Shaping a nanobody against a Verrucomicrobiota protein

Our starting design is a nanobody that lies across the strands of its target, a T9SS type A sorting domain-containing protein from Verrucomicrobiota. All structures and outcomes here are computed rather than measured, so real binding may differ.

Target: MKHSLLKTLAILILAGSSIGTAAAEGPLPFEVKVGDQAATHKAGEPFAQIEKPVAADAGISIGNKAEMTIINVHKTAADGVTPDQSAQTAIIILQGTNAGKLDQTMDKQKLSPGKYLLSISSGENTATIKFEVK

Starting design: EVQLVESGGGLVQPGGSLRLSCAASGSISGNNMMAWYRQAPGKGRELVAGIFNDRYIIYADSVKGRFTISRDNAKNTLYLQMNSLRPEDTAVYYCAFINYGVSPYGKDKYWGQGTLVTVSS

Computed backbone of the complex, before any changes:
Amino acid sequence: MKHSLLKTLAILILAGSSIGTAAAEGPLPFEVKVGDQAATHKAGEPFAQIEKPVAADAGISIGNKAEMTIINVHKTAADGVTPDQSAQTAIIILQGTNAGKLDQTMDKQKLSPGKYLLSISSGENTATIKFEVK
Amino acid sequence: EVQLVESGGGLVQPGGSLRLSCAASGSISGNNMMAWYRQAPGKGRELVAGIFNDRYIIYADSVKGRFTISRDNAKNTLYLQMNSLRPEDTAVYYCAFINYGVSPYGKDKYWGQGTLVTVSS
């Protein structure tokens, strides 16, 4: 518990200040897994991330129970954080479940290789996760 | 900026029907959801039905087969046809507009004032 107590307090303060903004890092309000990987924060990174690239049909699971979870998948520039305004946002809906797959988009879109942001709304909670598709 | 005005609520007997309307004004473009939420006394707001990108429709399990969401794009109006109403459908119903296409970091979410639906004998 030596390191996590101080880090937890700092993350909580940052999460409070980041509501309604694009910039601030904060603790995840629920666990997010993509493929075999749980999203984690790296030191100095603004968002939690999936560390290794995943397949375009990778599983996704959310550690939050809600009737509805809405997932927006935004392709980014090479920096992994700037949304590509020319790319269409993919949408995944988890209704009555907390698990699905990245290829279960509403438009039946297959994610191309590249860097993405996963914007998750589940109940009253939201999370943003960086990940890469191989 | 988007403004939303609901109408069509009222008192109805169990098994009855109501049609809610939500007139939207302002700029509506990009990836978005228009939706109906409801809030019963002492409970949080819950999604009832939504239309994503004017094409993809979702319903809460509790209303499937009884409620129908639709949108008239020419009038910028969202509808909810509520059939076979039950006492547990009693709530304030809110129209919502959520713009997902602006930024993954923050969402523009707009709410109407709500319209009361009471299902009672």

Numbering is sequential along each chain, with no antibody scheme. The binder's CDR2 loop covers a hydrophobic patch, placing Phe52, Tyr56 and Ile58 against the target's Met68, Ile70, Ile91, Ile93 and Met106, while binder Arg55 forms a salt bridge with target Asp107. CDR3 makes contact through Tyr100, Pro104 and Tyr105, and CDR1 through Asn31 and Met33. The framework takes part too, with its Leu47 resting on target Met68.

All mutations are in the binder, and each design is built on the running best and compared with it.

1. The first design has arginine in place of Asn31, valine in place of Tyr56, glutamine in place of Pro104 and aspartate in place of Tyr105. Asn31 hydrogen-bonds to target Thr89, Tyr56 touches target Met106, and the other two share target Leu117. The calculation disfavors the combination and finds no reliable pose. Losing several rings from nonpolar contacts may be responsible.

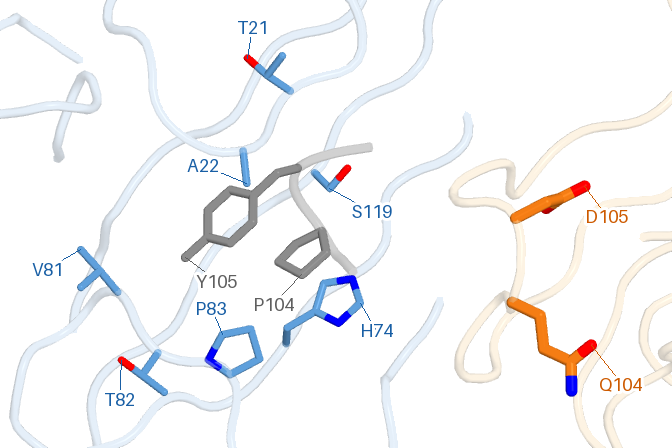
Aspartate in place of Tyr105 and glutamine in place of Pro104, overlaid on the earlier pose near target Ala22, His74 and Pro83, with old side chains gray, new ones orange and target residues blue. The close-ups each come from a single predicted structure, whose polar contacts are dashed; only those that persist from model to model count as bonds in the text.

2. Next come isoleucine in place of Phe52, proline in place of Tyr56, aspartate in place of Tyr59 and leucine in place of Pro104. Phe52 spans the target's Ile70, Ile91 and Ile93, and Tyr59's backbone bonds to target Gln95. By the model, this design is less likely to bind. Its placement is uncertain, but isoleucine may cover the patch poorly and proline could distort CDR2.

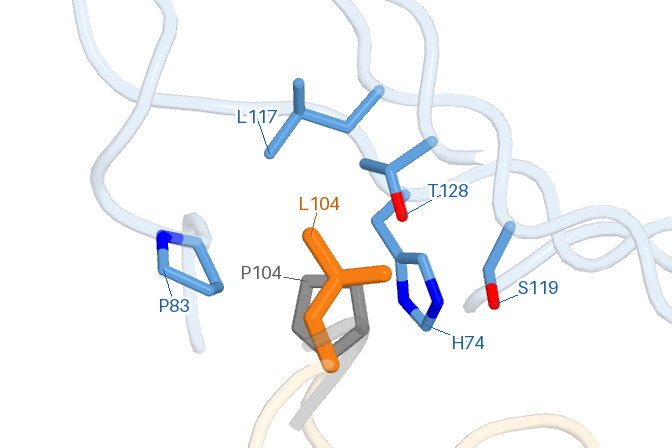
Leucine in place of Pro104, beside target His74, Pro83 and Leu117.

3. A single mutation puts arginine in place of Lys107, which has no lasting contact with the target. The modelled interaction is about the same, and the mutation is not kept. Arginine only grazes target Ser119, Ser121 and Thr126, while binder Tyr105 loses its contact with target Leu117. Exchanging one long positive side chain for another seems to offer little here.

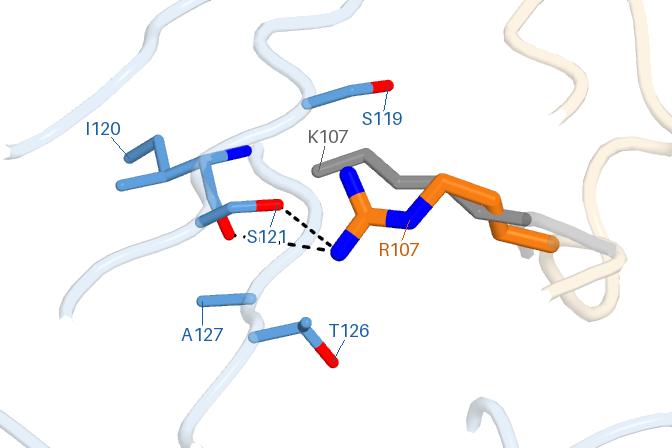
Arginine in place of Lys107 near target Ser119, Ser121 and Thr126, with the old binder overlaid on the new pose.

4. This design combines isoleucine in place of Phe52, tryptophan in place of Tyr56, threonine in place of Tyr59 and valine in place of Tyr100. Beyond the CDR2 contacts, it alters the ring lying on target Ile70 and Asn72. The modelled interaction gets weaker, with no dependable pose. Short, branched side chains probably cannot cover as much as the rings at 52 and 100.

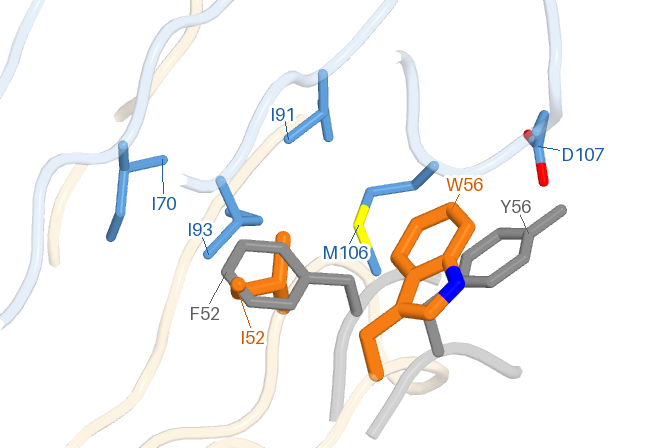
Isoleucine in place of Phe52 and tryptophan in place of Tyr56, with target Ile70, Ile91, Ile93 and Met106.

5. Here we have isoleucine in place of Asn31 and phenylalanine in place of both Tyr56 and Tyr105. Tyr56 rests on target Met106, while Asn31 and Tyr105 hydrogen-bond to the target's Thr89 and Val81 backbone, respectively. The design is disfavored by the calculation, and its contacts are unresolved. Each mutation removes a polar group, so lost hydrogen bonding is a plausible cause.

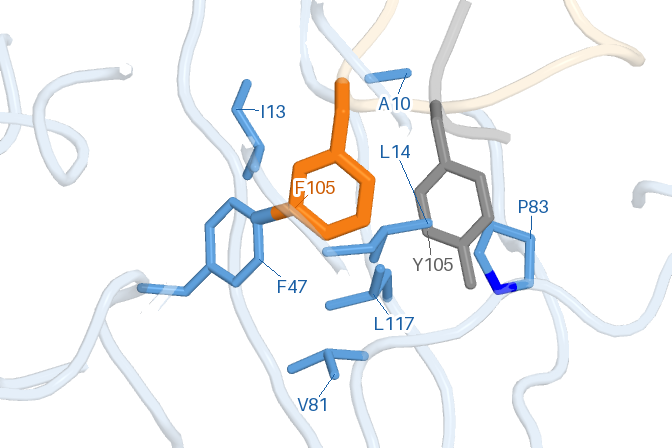
Phenylalanine in place of Tyr105, near target Phe47, Val81 and Leu117.

6. CDR2 receives threonine in place of Phe52, aspartate in place of Tyr56, leucine in place of Ile58 and lysine in place of Tyr59. Ile58 sits against the target's Met68 and Ile93. Binding becomes less likely, by the model, and no clear arrangement emerges. Threonine and aspartate are presumably too small and polar for the hydrophobic patch.

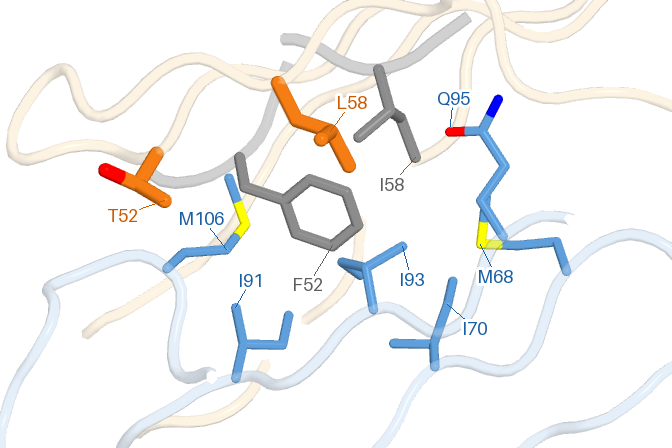
Leucine in place of Ile58 and threonine in place of Phe52, with target Met68, Ile70, Ile91 and Ile93.

7. The mutations are leucine in place of Asn53, aspartate in place of Tyr100 and glycine in place of Pro104. Asn53 just brushes target Ile91, Tyr100 covers target Ile70 and Asn72, and Pro104 nestles among target His74, Pro83 and Leu117. The modelled interaction weakens. The pose is too uncertain to read, though removing both rings could cost CDR3 packing and rigidity.

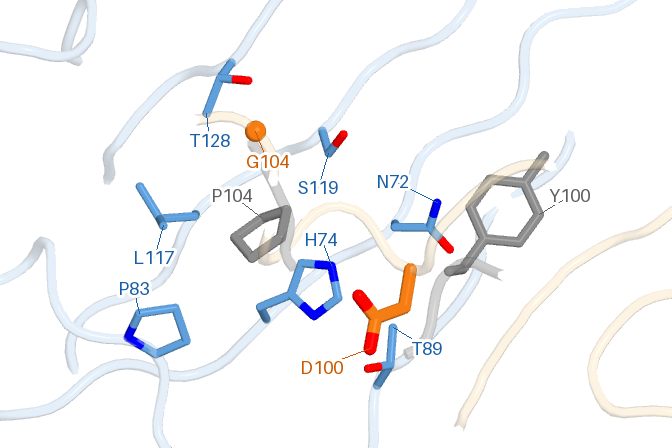
Aspartate in place of Tyr100 and glycine in place of Pro104, near target Asn72, His74 and Pro83.

8. Glutamine in place of Arg55, the partner of target Asp107, comes with tryptophan in place of Tyr56, phenylalanine in place of Tyr59 and leucine in place of Pro104. The calculation disfavors this set and cannot place the binder reliably. Neutral glutamine cannot form the salt bridge, which may be part of the reason.

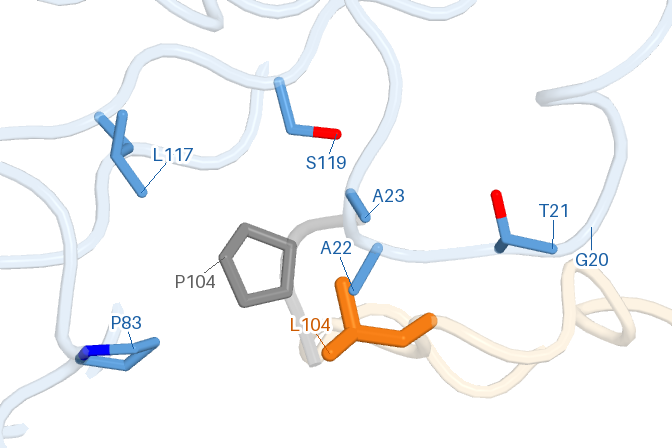
Leucine in place of Pro104, overlaid on the earlier pose near target Ala22, Pro83 and Leu117.

9. Valine goes in place of Met33, which leans on target Ile70. By the model, binding is about as likely as before, so the starting design remains the running best. Valine makes no stable contact, and the pose shifts: binder Tyr56 reaches target Ile93, while binder Asp61 loses its backbone hydrogen bond to target Glu67. The gain and losses may roughly cancel.

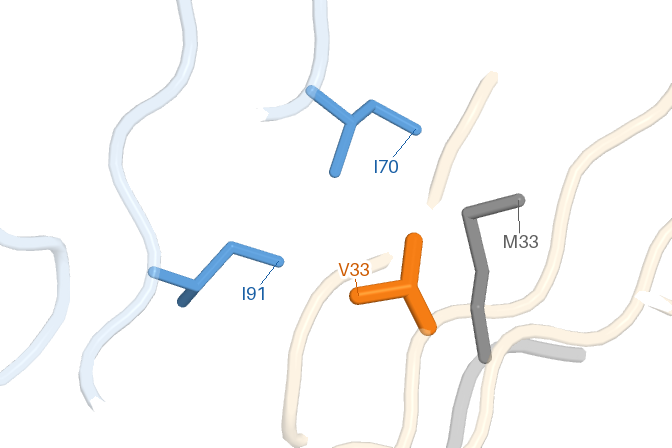
Valine in place of Met33, beside target Ile70 and Ile91.

10. This design carries histidine in place of Asn31, methionine in place of Phe52, tryptophan in place of Tyr56 and serine in place of Tyr100. The old residues' target partners include Thr89, the isoleucine cluster, Met106 and Asn72. The modelled interaction is weaker and yields no trustworthy pose. Flexible methionine and small serine may be poor substitutes for flat rings.

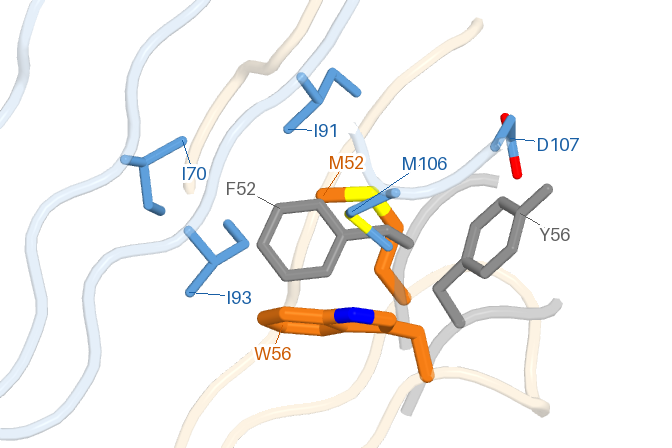
Methionine in place of Phe52 and tryptophan in place of Tyr56, with target Ile70, Ile91, Ile93 and Met106.

11. Now lysine stands in place of Phe52, and methionine in place of both Arg55 and Tyr59. The originals contact the target's isoleucine cluster, Asp107 and Gln95, respectively. The model rates this design less likely to bind and leaves its position in doubt. Putting a charge on the hydrophobic patch while removing a salt bridge could explain that.

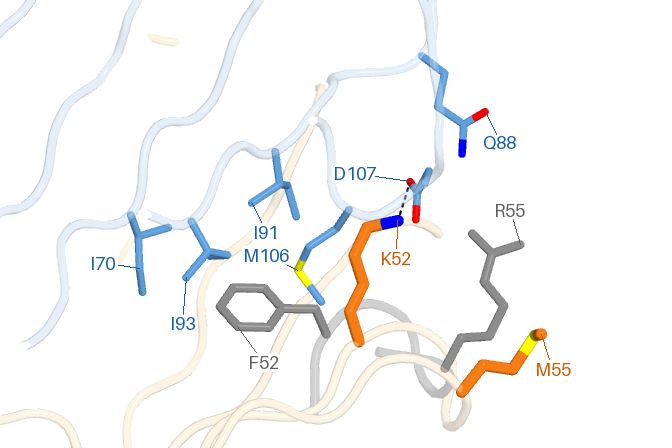
Lysine in place of Phe52 and methionine in place of Arg55, near target Ile91, Ile93 and Asp107.

12. The next set is tryptophan in place of Asn53, arginine in place of Ile58 and methionine in place of Lys107. Of the old residues, only Ile58 is firmly engaged, on target Met68 and Ile93. The calculation favors this design, and it becomes the running best. Trp53 lies against target Asn72 and Ile91, Arg58 keeps the old partners and adds target Met106, and Met107 settles on target Ser119, Ile120 and Thr126. As the pose shifts, binder Arg45 meets target Glu124 and binder Gly106 forms a backbone hydrogen bond to target Ser119. Meanwhile, the binder's Tyr100 leaves target Ile70, and its Pro104 leaves target His74 and Pro83. Broader coverage of the strands probably outweighs these losses, though no mutation can be credited alone.

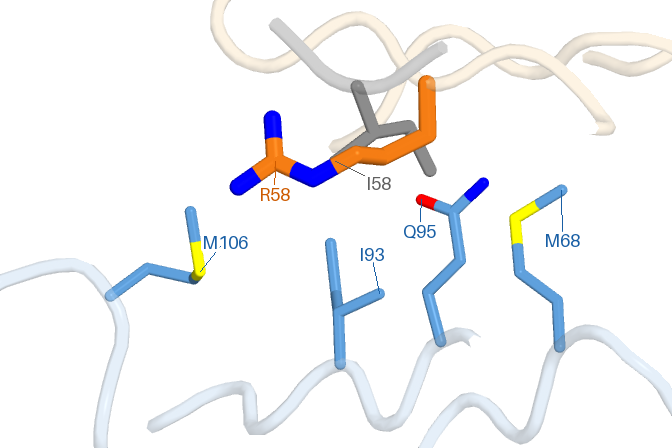
Arginine in place of Ile58, with target Met68, Ile93, Gln95 and Met106.

13. Arginine goes in place of Lys109, which hydrogen-bonds to target Ser121 in the running best. The modelled interaction gets stronger, and the mutation is carried forward. Arg109 keeps that bond and adds one to the backbone of target Glu124. Its branched tip offers several hydrogen-bond donors, which likely lets it reach both partners at once.

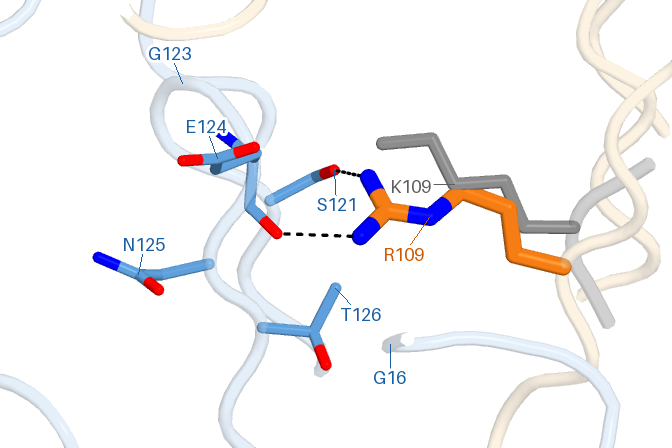
Arginine in place of Lys109, near target Ser121, Gly123 and Glu124.

14. This design has glutamate in place of Phe52, arginine in place of Ile98 and alanine in place of Gly106. Phe52 still covers the isoleucine cluster, Ile98 skims target Ser121, and Gly106 bonds through its backbone to target Ser119. The calculation strongly disfavors it, with no credible pose. Glutamate would be costly to bury among isoleucines, and the two larger CDR3 residues might crowd the strand.

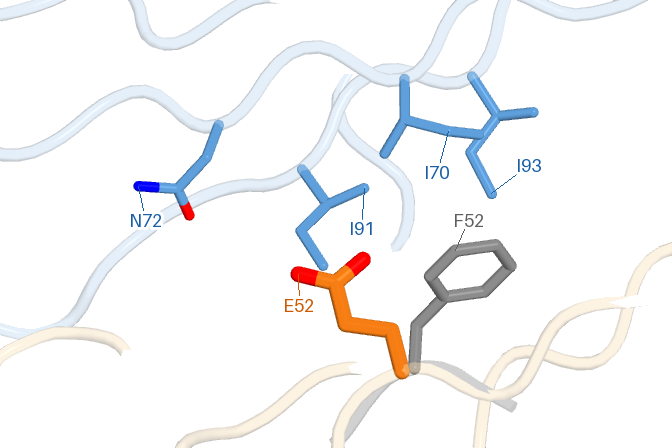
Glutamate in place of Phe52, overlaid on the earlier pose beside target Ile70, Ile91 and Ile93.

15. CDR3 receives leucine in place of both Val102 and Met107, plus asparagine in place of Arg109. Val102 lightly contacts target Pro83 and Gln85, Met107 rests on target Ser119 and Thr126, and Arg109 links target Ser121 and Glu124. By the model, binding is far less likely. New contacts cannot be assigned, but asparagine may be too short for arginine's bonds, and branched leucine may fit less well than methionine.

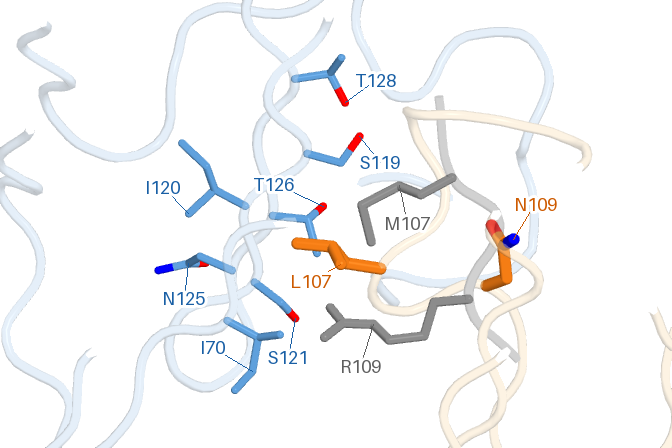
Leucine in place of Met107 and asparagine in place of Arg109, overlaid on the earlier pose near target Ser119, Ser121 and Thr126.

16. Here the mutations are glycine in place of Asp54, valine in place of Ile98, tyrosine in place of Val102 and arginine in place of Tyr105. The first three old residues touch the target faintly at most, while Tyr105 by now makes a backbone hydrogen bond to target Thr128. The modelled interaction strengthens, giving a new running best. Arg105 keeps that bond and rests on target Ala22, Tyr102 grazes target Gln85, and Gly54 and Val98 have no lasting partners. Elsewhere, binder Trp53 gains a hydrogen bond to target Asn72, and binder Asn31 recovers its bond to target Thr89. The benefit may be partly indirect, through better-seated loops, but the contacts do not single out a mutation.

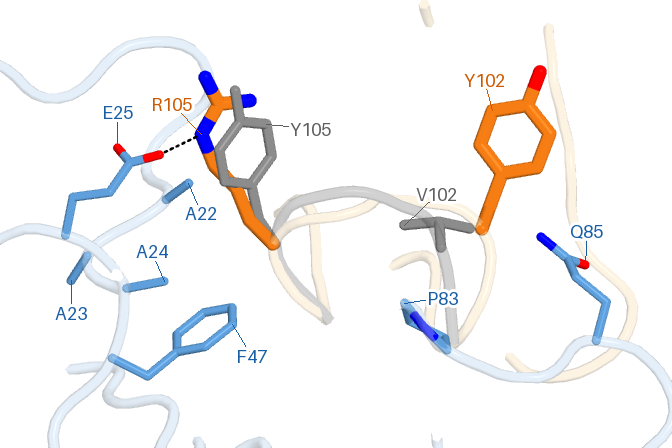
Arginine in place of Tyr105 and tyrosine in place of Val102, with target Ala22, Phe47, Pro83 and Gln85.

17. Glutamate in place of Asn31 joins tryptophan in place of Phe52 and alanine in place of Trp53. Together, the old residues cover the target's isoleucine cluster, Asn72, Thr89 and Ala90. The modelled interaction gets much weaker. Trp52 retains target Ile70 and Ile93 but loses Ile91, which Ala53 scarcely reaches, and Glu31 only brushes target Gln88 and Thr89. The binder also shifts, breaking the contacts of its Tyr100 and Gly106 with target Ser119. One large ring apparently cannot replace two adjacent ones, and the lost hydrogen bonds may add to the cost.

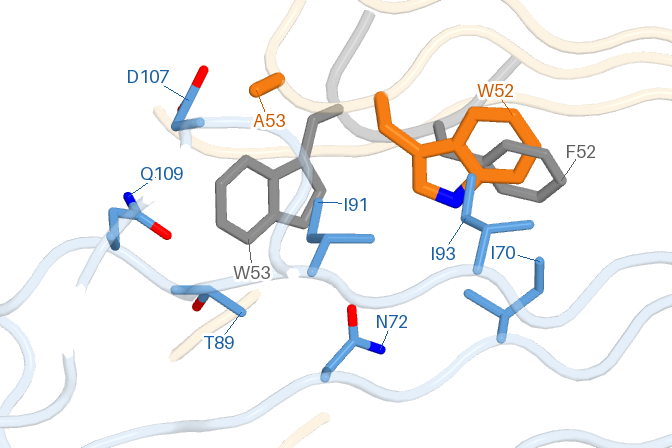
Tryptophan in place of Phe52 and alanine in place of Trp53, near target Ile70, Asn72, Ile91 and Ile93.

18. This design puts leucine in place of Phe52, phenylalanine in place of Arg105 and histidine in place of Met107. On the target, the first original covers the isoleucine cluster, the second meets Ala22 and Thr128, and the third Ser119 and Thr126. The set is heavily disfavored by the calculation, and no pose is convincing. Reduced coverage at 52 and a rigid, polar ring at 107 are possible causes.

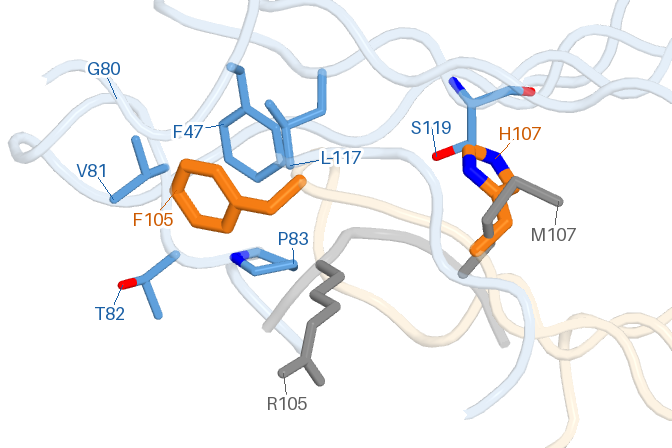
Histidine in place of Met107 and phenylalanine in place of Arg105, overlaid on the earlier pose near target Phe47, Pro83, Leu117 and Ser119.

The overall best is design 16, which differs from the start by Trp53, Gly54, Arg58, Val98, Tyr102, Arg105, Met107 and Arg109. By the model it is far more likely to bind than the starting design, although confidence in its predicted interface is only moderate.

Final design: EVQLVESGGGLVQPGGSLRLSCAASGSISGNNMMAWYRQAPGKGRELVAGIFWGRYIRYADSVKGRFTISRDNAKNTLYLQMNSLRPEDTAVYYCAFVNYGYSPRGMDRYWGQGTLVTVSS

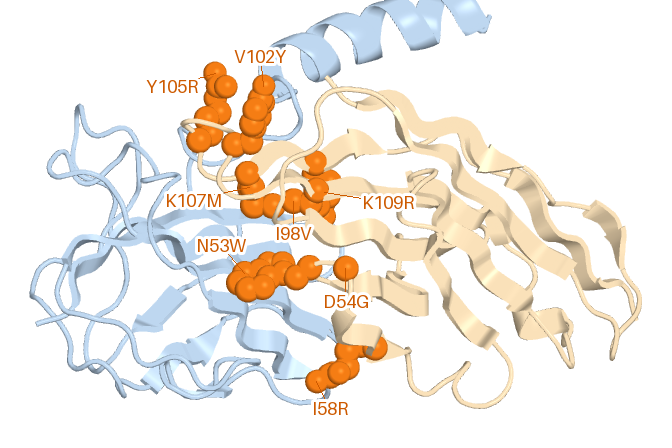
The final complex, with the target pale blue, the binder pale orange and side chains that differ from the start as orange spheres.

So what does this target want from a binder? The predictions favor broad aromatic coverage of its strands, with binder Phe52 over target Ile70, Ile91 and Ile93, and binder Trp53 extending to target Asn72 and Thr89. Around that core, the favored designs keep Asn31 within hydrogen-bonding reach in the best case, Tyr56 on target Met106, positive Arg55 opposite target Asp107, and a ring at 100. Position 58 accepts arginine, whose long stem can presumably do the packing that isoleucine did.

In CDR3, the predictions favor a flexible, nonpolar methionine at 107 against target Ser119 and Thr126, supported by backbone hydrogen bonds from binder Arg105 and Gly106. Arginine at 109, reaching the backbone of target Glu124, is the only gain traced to a single mutation.

The calculations argue against replacing several well-engaged residues at once. Every design that changes Phe52, Tyr56, Tyr59, Tyr100 or Pro104 is disfavored, though always with other mutations present. The predicted gains come from keeping the aromatic core and salt bridge intact while building contacts around them.